User: The target is the bacterial YcgL domain-containing protein AXW15_07315: MKICSVYLSSRKDEMYLYVDKRDKLSKVPEALLEMFGAAKLVMDIPLTAKRKLARVDVDKVVAGLEEKGYYLQMPPPKDDYMLDLHKDRPESGVR

The starting design is a nanobody: QVQLVESGGGMVQPGGSLRLSCAASGFKVEYLTSSWVRRAPGKGPEWVSTIHPLSGTTSYADSVKGRFTISRDNAKNTLYLQMNSLKPEDTALYYCTAGFGGVLYGHVEGFAYWGQGTQVTVSS

Computed backbone of the complex, before any changes:
Amino acid sequence: MKICSVYLSSRKDEMYLYVDKRDKLSKVPEALLEMFGAAKLVMDIPLTAKRKLARVDVDKVVAGLEEKGYYLQMPPPKDDYMLDLHKDRPESGVR
Amino acid sequence: QVQLVESGGGMVQPGGSLRLSCAASGFKVEYLTSSWVRRAPGKGPEWVSTIHPLSGTTSYADSVKGRFTISRDNAKNTLYLQMNSLKPEDTALYYCTAGFGGVLYGHVEGFAYWGQGTQVTVSS
Repeated sequence: MKICSVYLSSRKDEMYLYVDKRDKLSKVPEALLEMFGAAKLVMDIPLTAKRKLARVDVDKVVAGLEEKGYYLQMPPPKDDYMLDLHKDRPESGVR
Repeated sequence: QVQLVESGGGMVQPGGSLRLSCAASGFKVEYLTSSWVRRAPGKGPEWVSTIHPLSGTTSYADSVKGRFTISRDNAKNTLYLQMNSLKPEDTALYYCTAGFGGVLYGHVEGFAYWGQGTQVTVSS
């Protein structure tokens, strides 16, 4: 089981960086870290085939970690963020 | 373990006020996008309000602007919804949600945390 650490950018709201917990930020390019700013550890999550990630494909996160040692999630566009709620049925609670 | 627990719901007359709370555990509430979503009987989910993690910027559905205020207390790790001038159409089960940006757009493969909900009933 791969354990992923998720960091929040101090400079770009809702920008999240996913890394292998063992590596922390060591595999993240310096230019990216400069843009990202001070990274705030949000949580560690296990990545399994059944783990759901909001607005991110788990397979892409796993592939990014395997290929580069990180995956960067860009903030969502505001209009898409608002419009899709009516079409989707949100699930209660974390399982 | 990540957990969101809502409280503060109840029965109130039109024009009344309630304050909902959402206690978060397993993460710092200021590090995720947090929202209130409500579901009236027999209806789909309706987004109510959002507070953004870094900026603390807030946004509201048109139906609640000027009456509802979302806020958070980082020291208590708690999200709030102050509801004033309540109307019968505000009757619903109110859920607290949180996620890594875009948590409001439920994606079947998306990662989102939801509480169990707290009932608000506005009637005479």

How does it sit on the target?

Reply: Every structure here, and every verdict on whether binding improves, weakens or holds, is computed rather than measured. Numbering is sequential along each chain.

In CDR1, binder Tyr31 lies against target Leu8, Lys40, Leu41 and Val42. CDR2 meets the target loop carrying Asp13 and Glu14. In CDR3, binder Phe100 covers target Val6, Tyr16 and Met43, while binder Leu104 and Tyr105 reach the helix around target Tyr81.

User: What does p.Gly26Ser + p.Tyr105Arg do to the binder?

Reply: Gly26 in CDR1 grazes target Met43, and Tyr105 rests on target Asp80 and Tyr81. The pair is computed to be neutral, so the start remains the working design. The pose shifts, Ser26 makes no lasting contact, and Arg105 meets target Asp80 and Met82, perhaps trading aromatic packing for charge attraction.

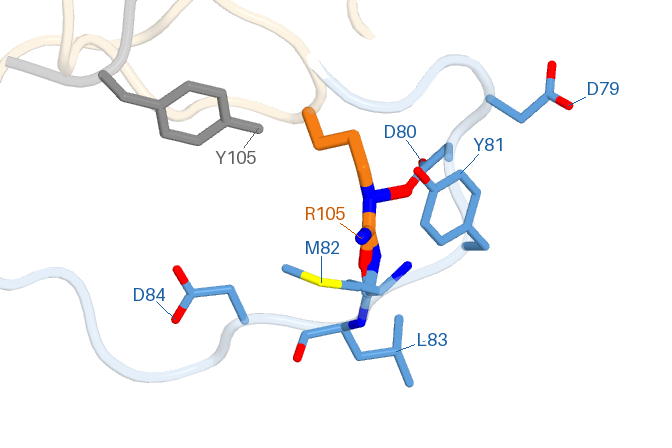
Edit p.Tyr105Arg near target Asp80 and Met82, with the old binder overlaid on the new pose (old side chain gray, new orange, target residues blue). In every panel, a dashed line is a polar contact in that particular model; the text goes by what most predictions agree on, which may be fewer bonds.

User: And p.Gly101Glu + p.Leu104Ile?

Reply: In CDR3, Gly101 brushes target Glu14, Tyr16, Arg55 and Tyr81, while Leu104 leans on that same Tyr81. This design is computed to be unfavorable and cannot be placed reliably. Glutamate may crowd the site or repel target Glu14, though either edit could be responsible.

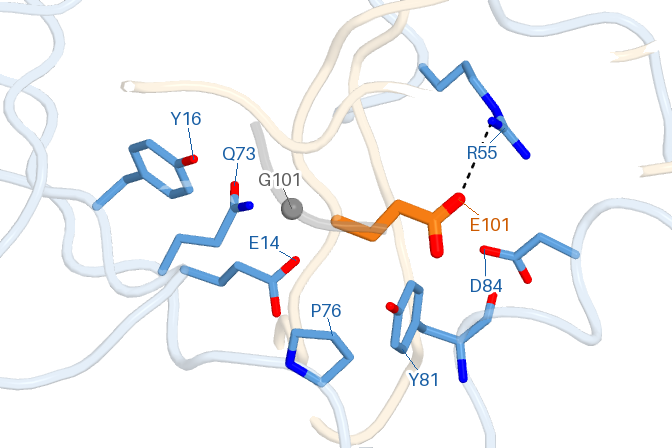
Edit p.Gly101Glu among target Glu14, Tyr16, Arg55 and Tyr81.

User: What about p.Pro53Arg + p.Tyr105Trp?

Reply: Pro53 in CDR2 sits against target Asp13 and Glu14, and Tyr105 against target Asp80 and Tyr81. The combination is computed to be unfavorable. Its pose is uncertain, so contacts cannot show which larger side chain is at fault.

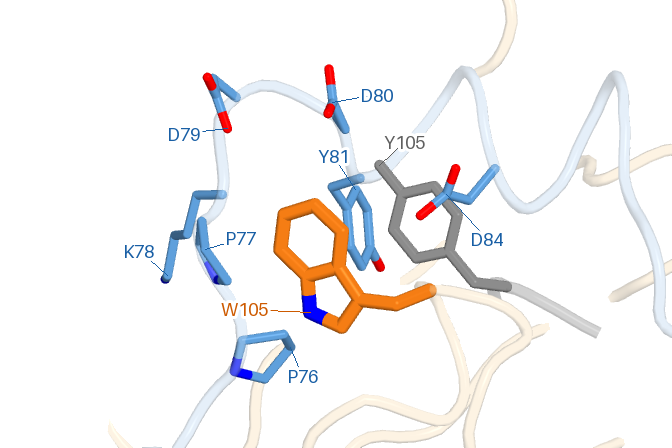
Edit p.Tyr105Trp beside target Asp80 and Tyr81.

User: How does p.Gly102Phe + p.Tyr105Glu fare?

Reply: Gly102 in CDR3 skims target Arg55, Pro76 and Tyr81, while Tyr105 contacts target Asp80 and Tyr81. The result is computed to be unfavorable, with no dependable pose. Phenylalanine may be too bulky, or glutamate ill suited to the target's acidic helix.

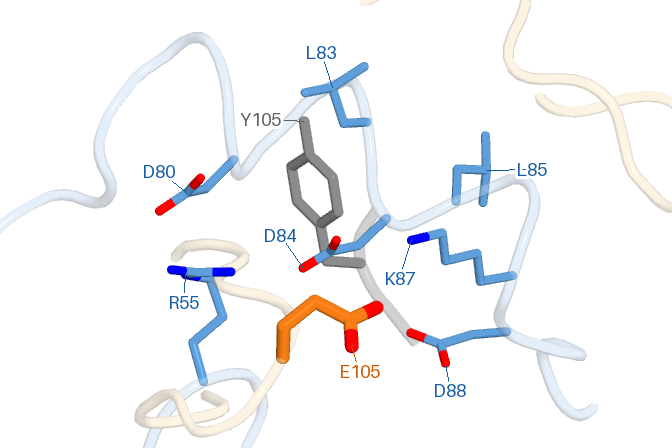
Edit p.Tyr105Glu, overlaid on the earlier pose, near target Asp80 and Asp84.

User: And p.Gly99Val + p.Gly102Met?

Reply: Both CDR3 glycines make only light contact, Gly99 with target Tyr16 and Gly102 with target Arg55, Pro76 and Tyr81. Replacing them together is computed to be unfavorable. The placement is unresolved, but the loop may need a glycine's small size or flexibility.

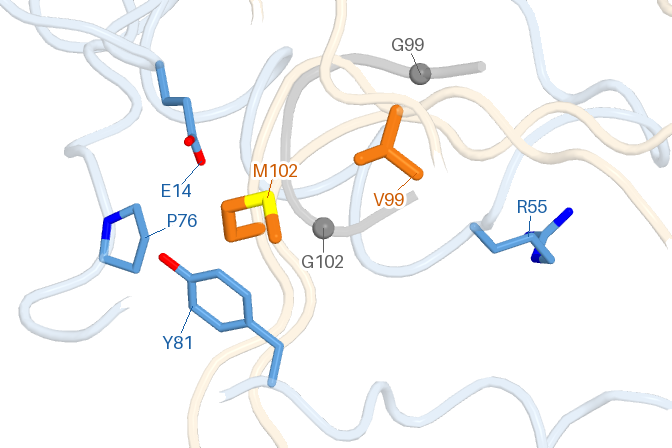
Edits p.Gly99Val + p.Gly102Met with target Glu14, Arg55, Pro76 and Tyr81.

User: What happens with p.Tyr31Lys + p.Val103Met?

Reply: Tyr31 covers target Leu8, Lys40, Leu41 and Val42 and has a backbone hydrogen bond with target Tyr16. Val103 in CDR3 just reaches target Ala54. The pair is computed to be unfavorable and gives no trustworthy pose. Losing the ring from those strands is a plausible cause, though it is not isolated.

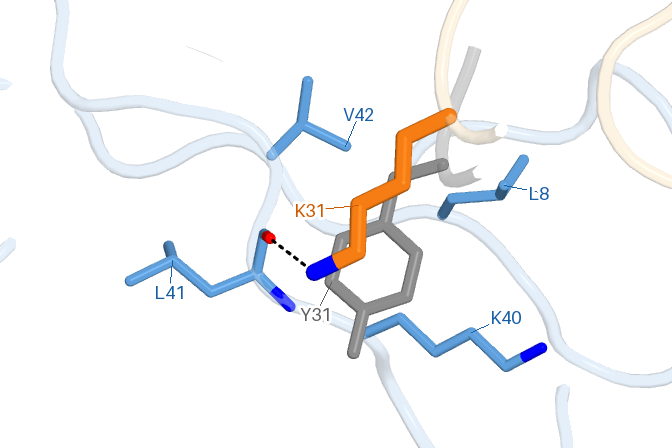
Edit p.Tyr31Lys facing target Leu8, Lys40, Leu41 and Val42.

User: What about p.Leu54Glu alone?

Reply: Leu54 in CDR2 lies along target Arg11 and Asp13, with a backbone hydrogen bond to the latter. The edit is computed to be unfavorable. The new pose is unclear, but repulsion from target Asp13 could explain the result.

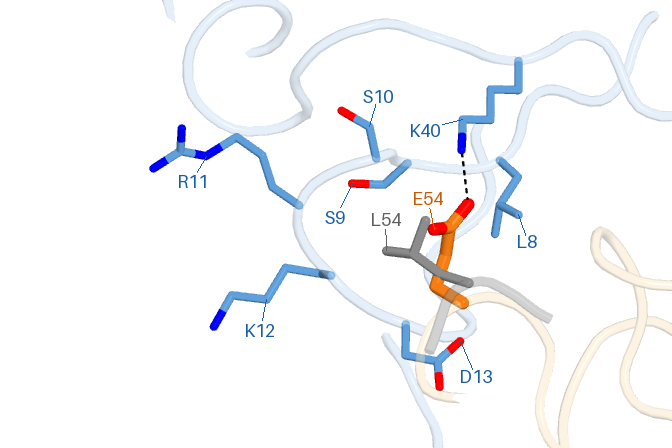
Edit p.Leu54Glu near target Arg11, Asp13 and Lys40.

User: And p.Phe100Pro?

Reply: Phe100 nestles against target Val6, Tyr16 and Met43, with a backbone hydrogen bond to target Gln73. Proline is computed to be unfavorable, leaving the docking uncertain. It lacks both the aromatic ring and a backbone amide hydrogen, and may also bend CDR3.

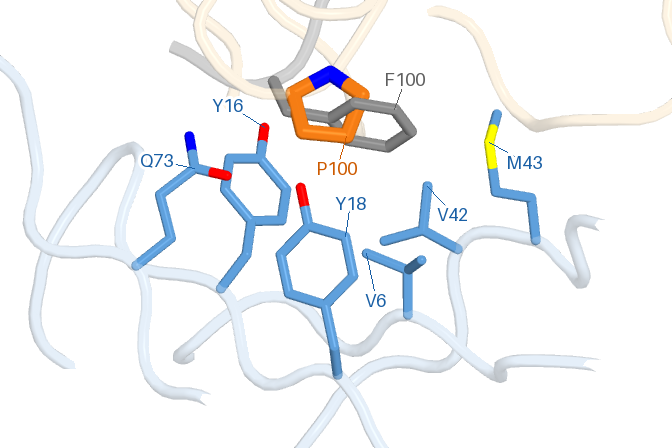
Edit p.Phe100Pro among target Val6, Tyr16, Met43 and Gln73.

User: How about p.Pro53His?

Reply: Pro53 adjoins target Asp13 and Glu14. Histidine is computed to be strongly unfavorable, and no reliable arrangement emerges. The compact, rigid proline may shape CDR2 to fit this loop.

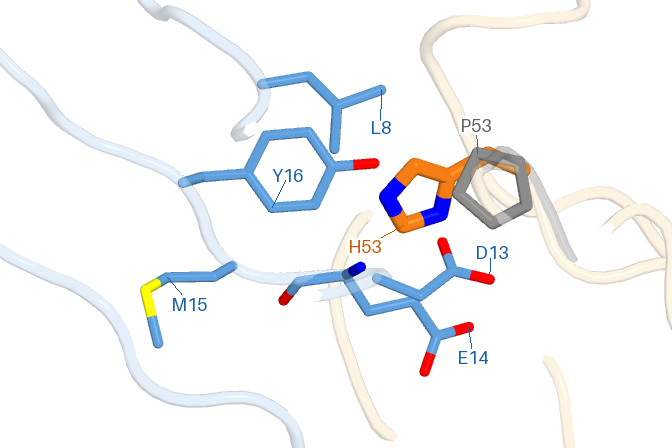
Edit p.Pro53His, overlaid on the earlier pose, beside target Asp13 and Glu14.

User: What does p.Phe111Leu do?

Reply: Phe111 in CDR3 contacts target Ile45, Lys52, Leu53 and Ala54. The edit is computed to be neutral and is not kept. The pose moves and leucine only brushes target Leu53 and Ala54, suggesting that this ring's packing is dispensable.

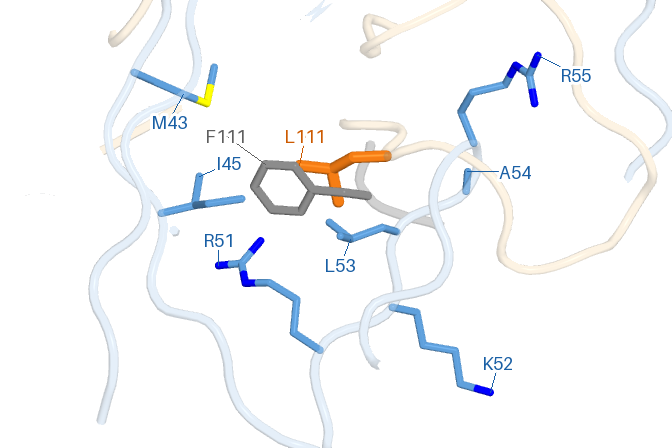
Edit p.Phe111Leu near target Ile45, Lys52, Leu53 and Ala54.

User: And p.Pro53Phe?

Reply: This replaces the proline against target Asp13 and Glu14, and is computed to be unfavorable. The new contacts are uncertain. Like arginine and histidine, phenylalanine adds bulk and removes a backbone constraint, and either could matter.

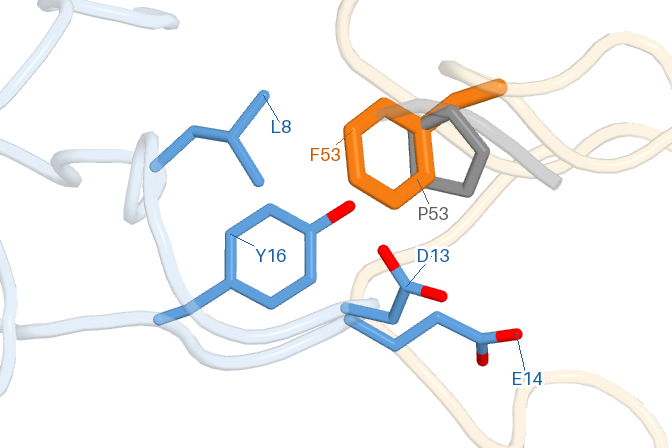
Edit p.Pro53Phe with target Leu8, Asp13, Glu14 and Tyr16.

User: What about p.Leu104Ser + p.His107Asn?

Reply: In CDR3, Leu104 rests on target Tyr81, while His107 has no persistent partner. The pair is computed to be favorable and becomes the working design. Ser104 grazes target Asp84, Asn107 stays free of the target, and binder Phe111 loses its contact with target Leu53. These contacts do not explain the gain.

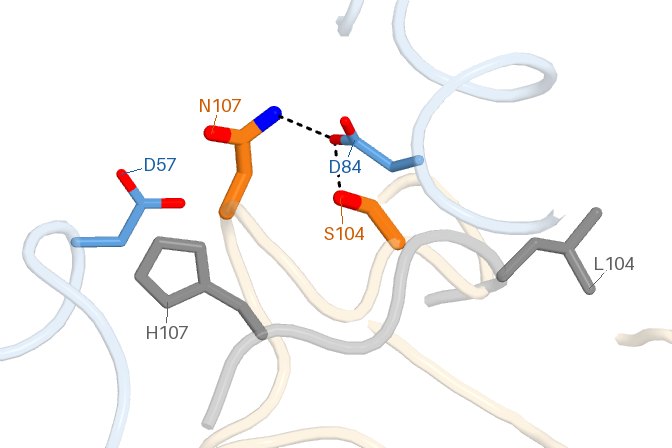
Edits p.Leu104Ser + p.His107Asn with target Asp57 and Asp84, the old binder overlaid on the new pose.

User: How does p.Ser104Lys + p.Val108Asn fare?

Reply: Ser104 lightly touches target Asp84, and Val108, also in CDR3, makes no lasting contact. This design is computed to be unfavorable. Lys104 still only skims target Asp84, Asn108 finds no partner, and binder His52 gains contact with target Tyr81. The cause is not evident.

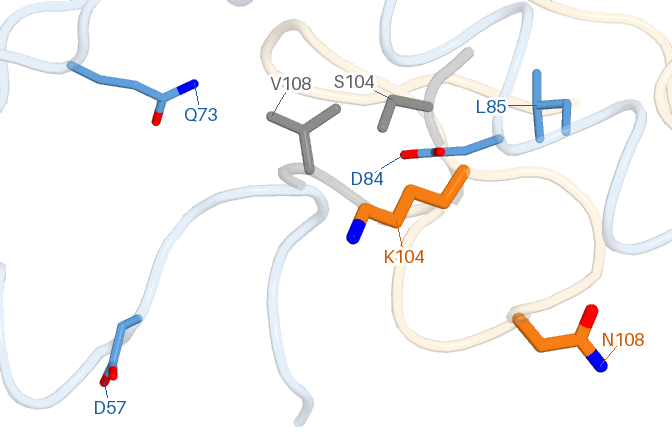
Edits p.Ser104Lys + p.Val108Asn with target Asp57, Gln73, Asp84 and Leu85.

User: And p.Gly99Thr + p.Phe111Tyr?

Reply: Gly99 brushes target Tyr16, and Phe111 now has no stable hold on the target. Together the edits are computed to be favorable, and both join the working design. Thr99 keeps the same light touch and Tyr111 adds no steady contact, so the benefit may lie in the shape of CDR3.

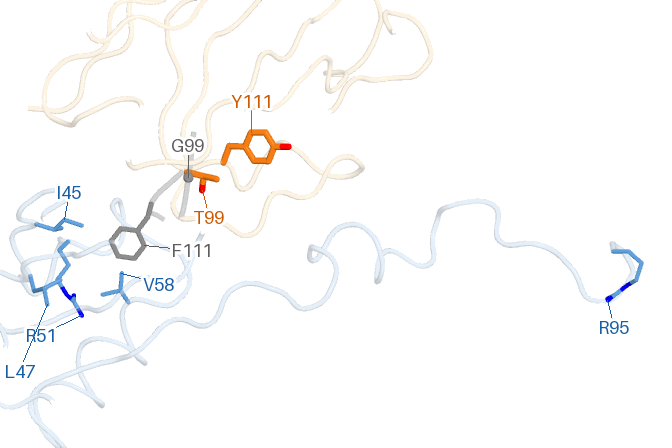
Edits p.Gly99Thr + p.Phe111Tyr with target Ile45, Leu47 and Arg51.

User: What happens with p.Phe100Pro + p.Tyr105Pro?

Reply: Phe100 still covers target Val6, Tyr16 and Met43 and bonds to target Gln73, while Tyr105 meets target Tyr81. The pair is computed to be strongly unfavorable. Pro100 merely grazes target Tyr16 and Lys52, although Pro105 keeps target Tyr81 and binder Leu32 gains target Met43. Losing Phe100 probably contributes, given its earlier result alone.

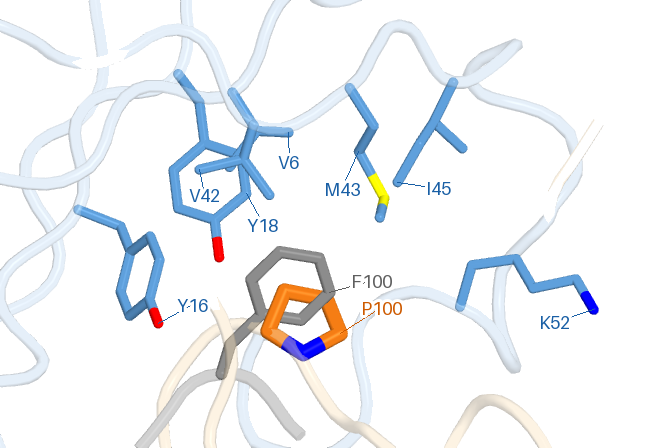
Edit p.Phe100Pro near target Val6, Tyr16, Met43 and Lys52.

User: What about p.His52Lys?

Reply: His52 in CDR2 touches and hydrogen-bonds to target Glu14. Lysine is computed to be strongly favorable and enters the working design. It lies against target Asp13, Glu14 and Tyr81. Binder Pro53 also gains target Leu8, binder Phe100 gains target Ile45, and binder Gly102 forms a backbone hydrogen bond with target Glu14. A flexible, positive side chain probably suits this acidic loop, although no salt bridge is predicted.

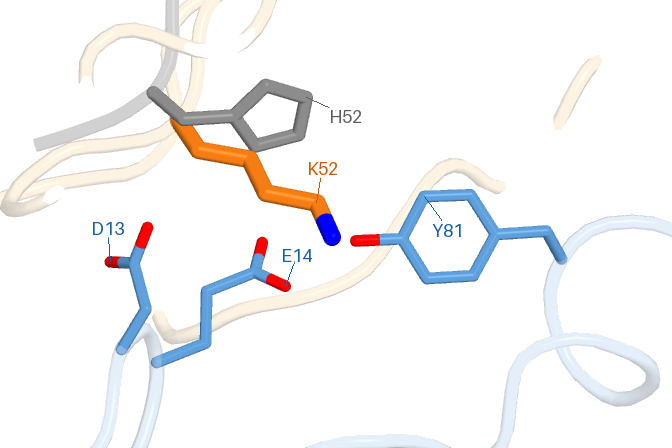
Edit p.His52Lys among target Asp13, Glu14 and Tyr81.

User: And p.Leu54Glu on this background?

Reply: Leu54 now lines target Ser10, Arg11 and Asp13, with a backbone hydrogen bond to that aspartate. The edit is computed to be strongly unfavorable. Glu54 retains both interactions with target Asp13, touches target Leu8 and forms a salt bridge with target Lys40, but leaves target Ser10 and Arg11. The bridge apparently cannot offset lost packing and a nearby like charge.

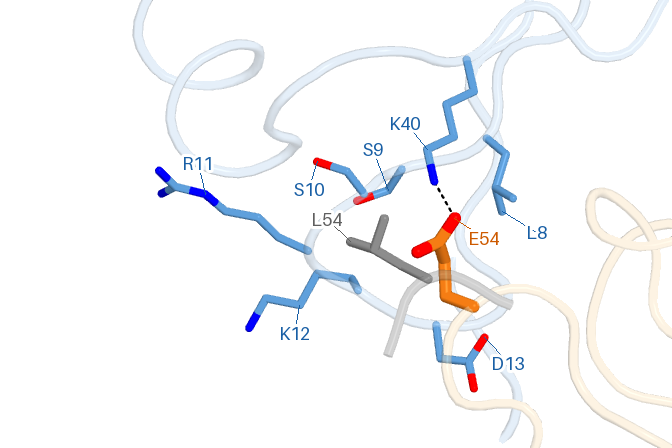
Edit p.Leu54Glu with target Leu8, Ser10, Arg11, Asp13 and Lys40.

User: How does p.Lys52Tyr + p.Gly101Trp fare?

Reply: Binder Lys52 contacts target Asp13, Glu14 and Tyr81, and Gly101 has a backbone hydrogen bond with target Arg55. The pair is computed to be strongly unfavorable, with no credible placement. Lost charge, added bulk or both could be responsible.

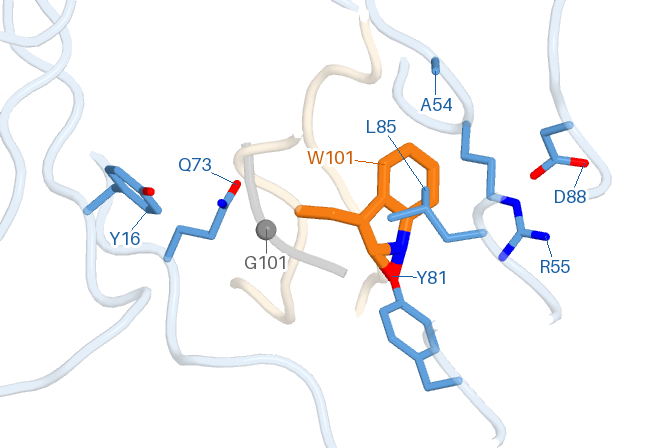
Edit p.Gly101Trp near target Tyr16, Arg55, Gln73 and Tyr81.

User: Which design is best overall?

Reply: The one carrying p.His52Lys + p.Gly99Thr + p.Leu104Ser + p.His107Asn + p.Phe111Tyr, which is computed to be far more favorable than the start: QVQLVESGGGMVQPGGSLRLSCAASGFKVEYLTSSWVRRAPGKGPEWVSTIKPLSGTTSYADSVKGRFTISRDNAKNTLYLQMNSLKPEDTALYYCTATFGGVSYGNVEGYAYWGQGTQVTVSS

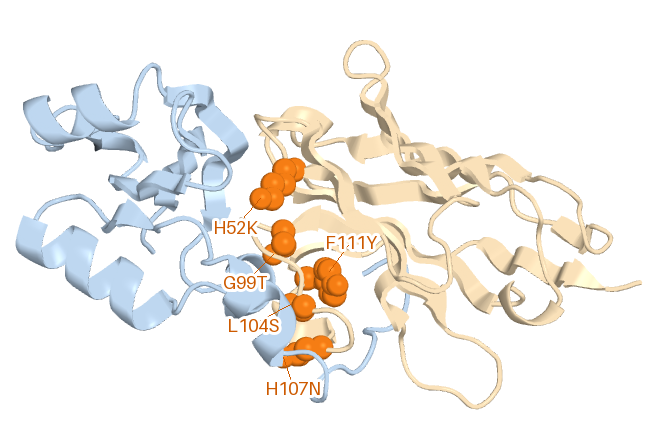
The whole final complex, with the target pale blue, the binder pale orange and side chains that differ from the start as orange spheres.

User: What does this target want from a binder?

Reply: The predictions favor aromatic side chains on its strands, with binder Tyr31 over target Leu8 and Val42, and binder Phe100 over target Val6, Tyr16 and Met43. At the acidic loop, they favor a positive lysine at binder position 52, a compact proline at 53 and a nonpolar leucine at 54. Binder Thr33 and Ser55 supply modelled hydrogen bonds there, and binder Tyr105 covers the helix around target Tyr81.

In CDR3, they favor Ser104 with Asn107 and Thr99 with Tyr111, on evidence from pairs only. They argue against proline at binder position 100, bulky residues at 53 and glutamate at 54 and, less certainly, against large replacements for binder Gly101 and Gly102.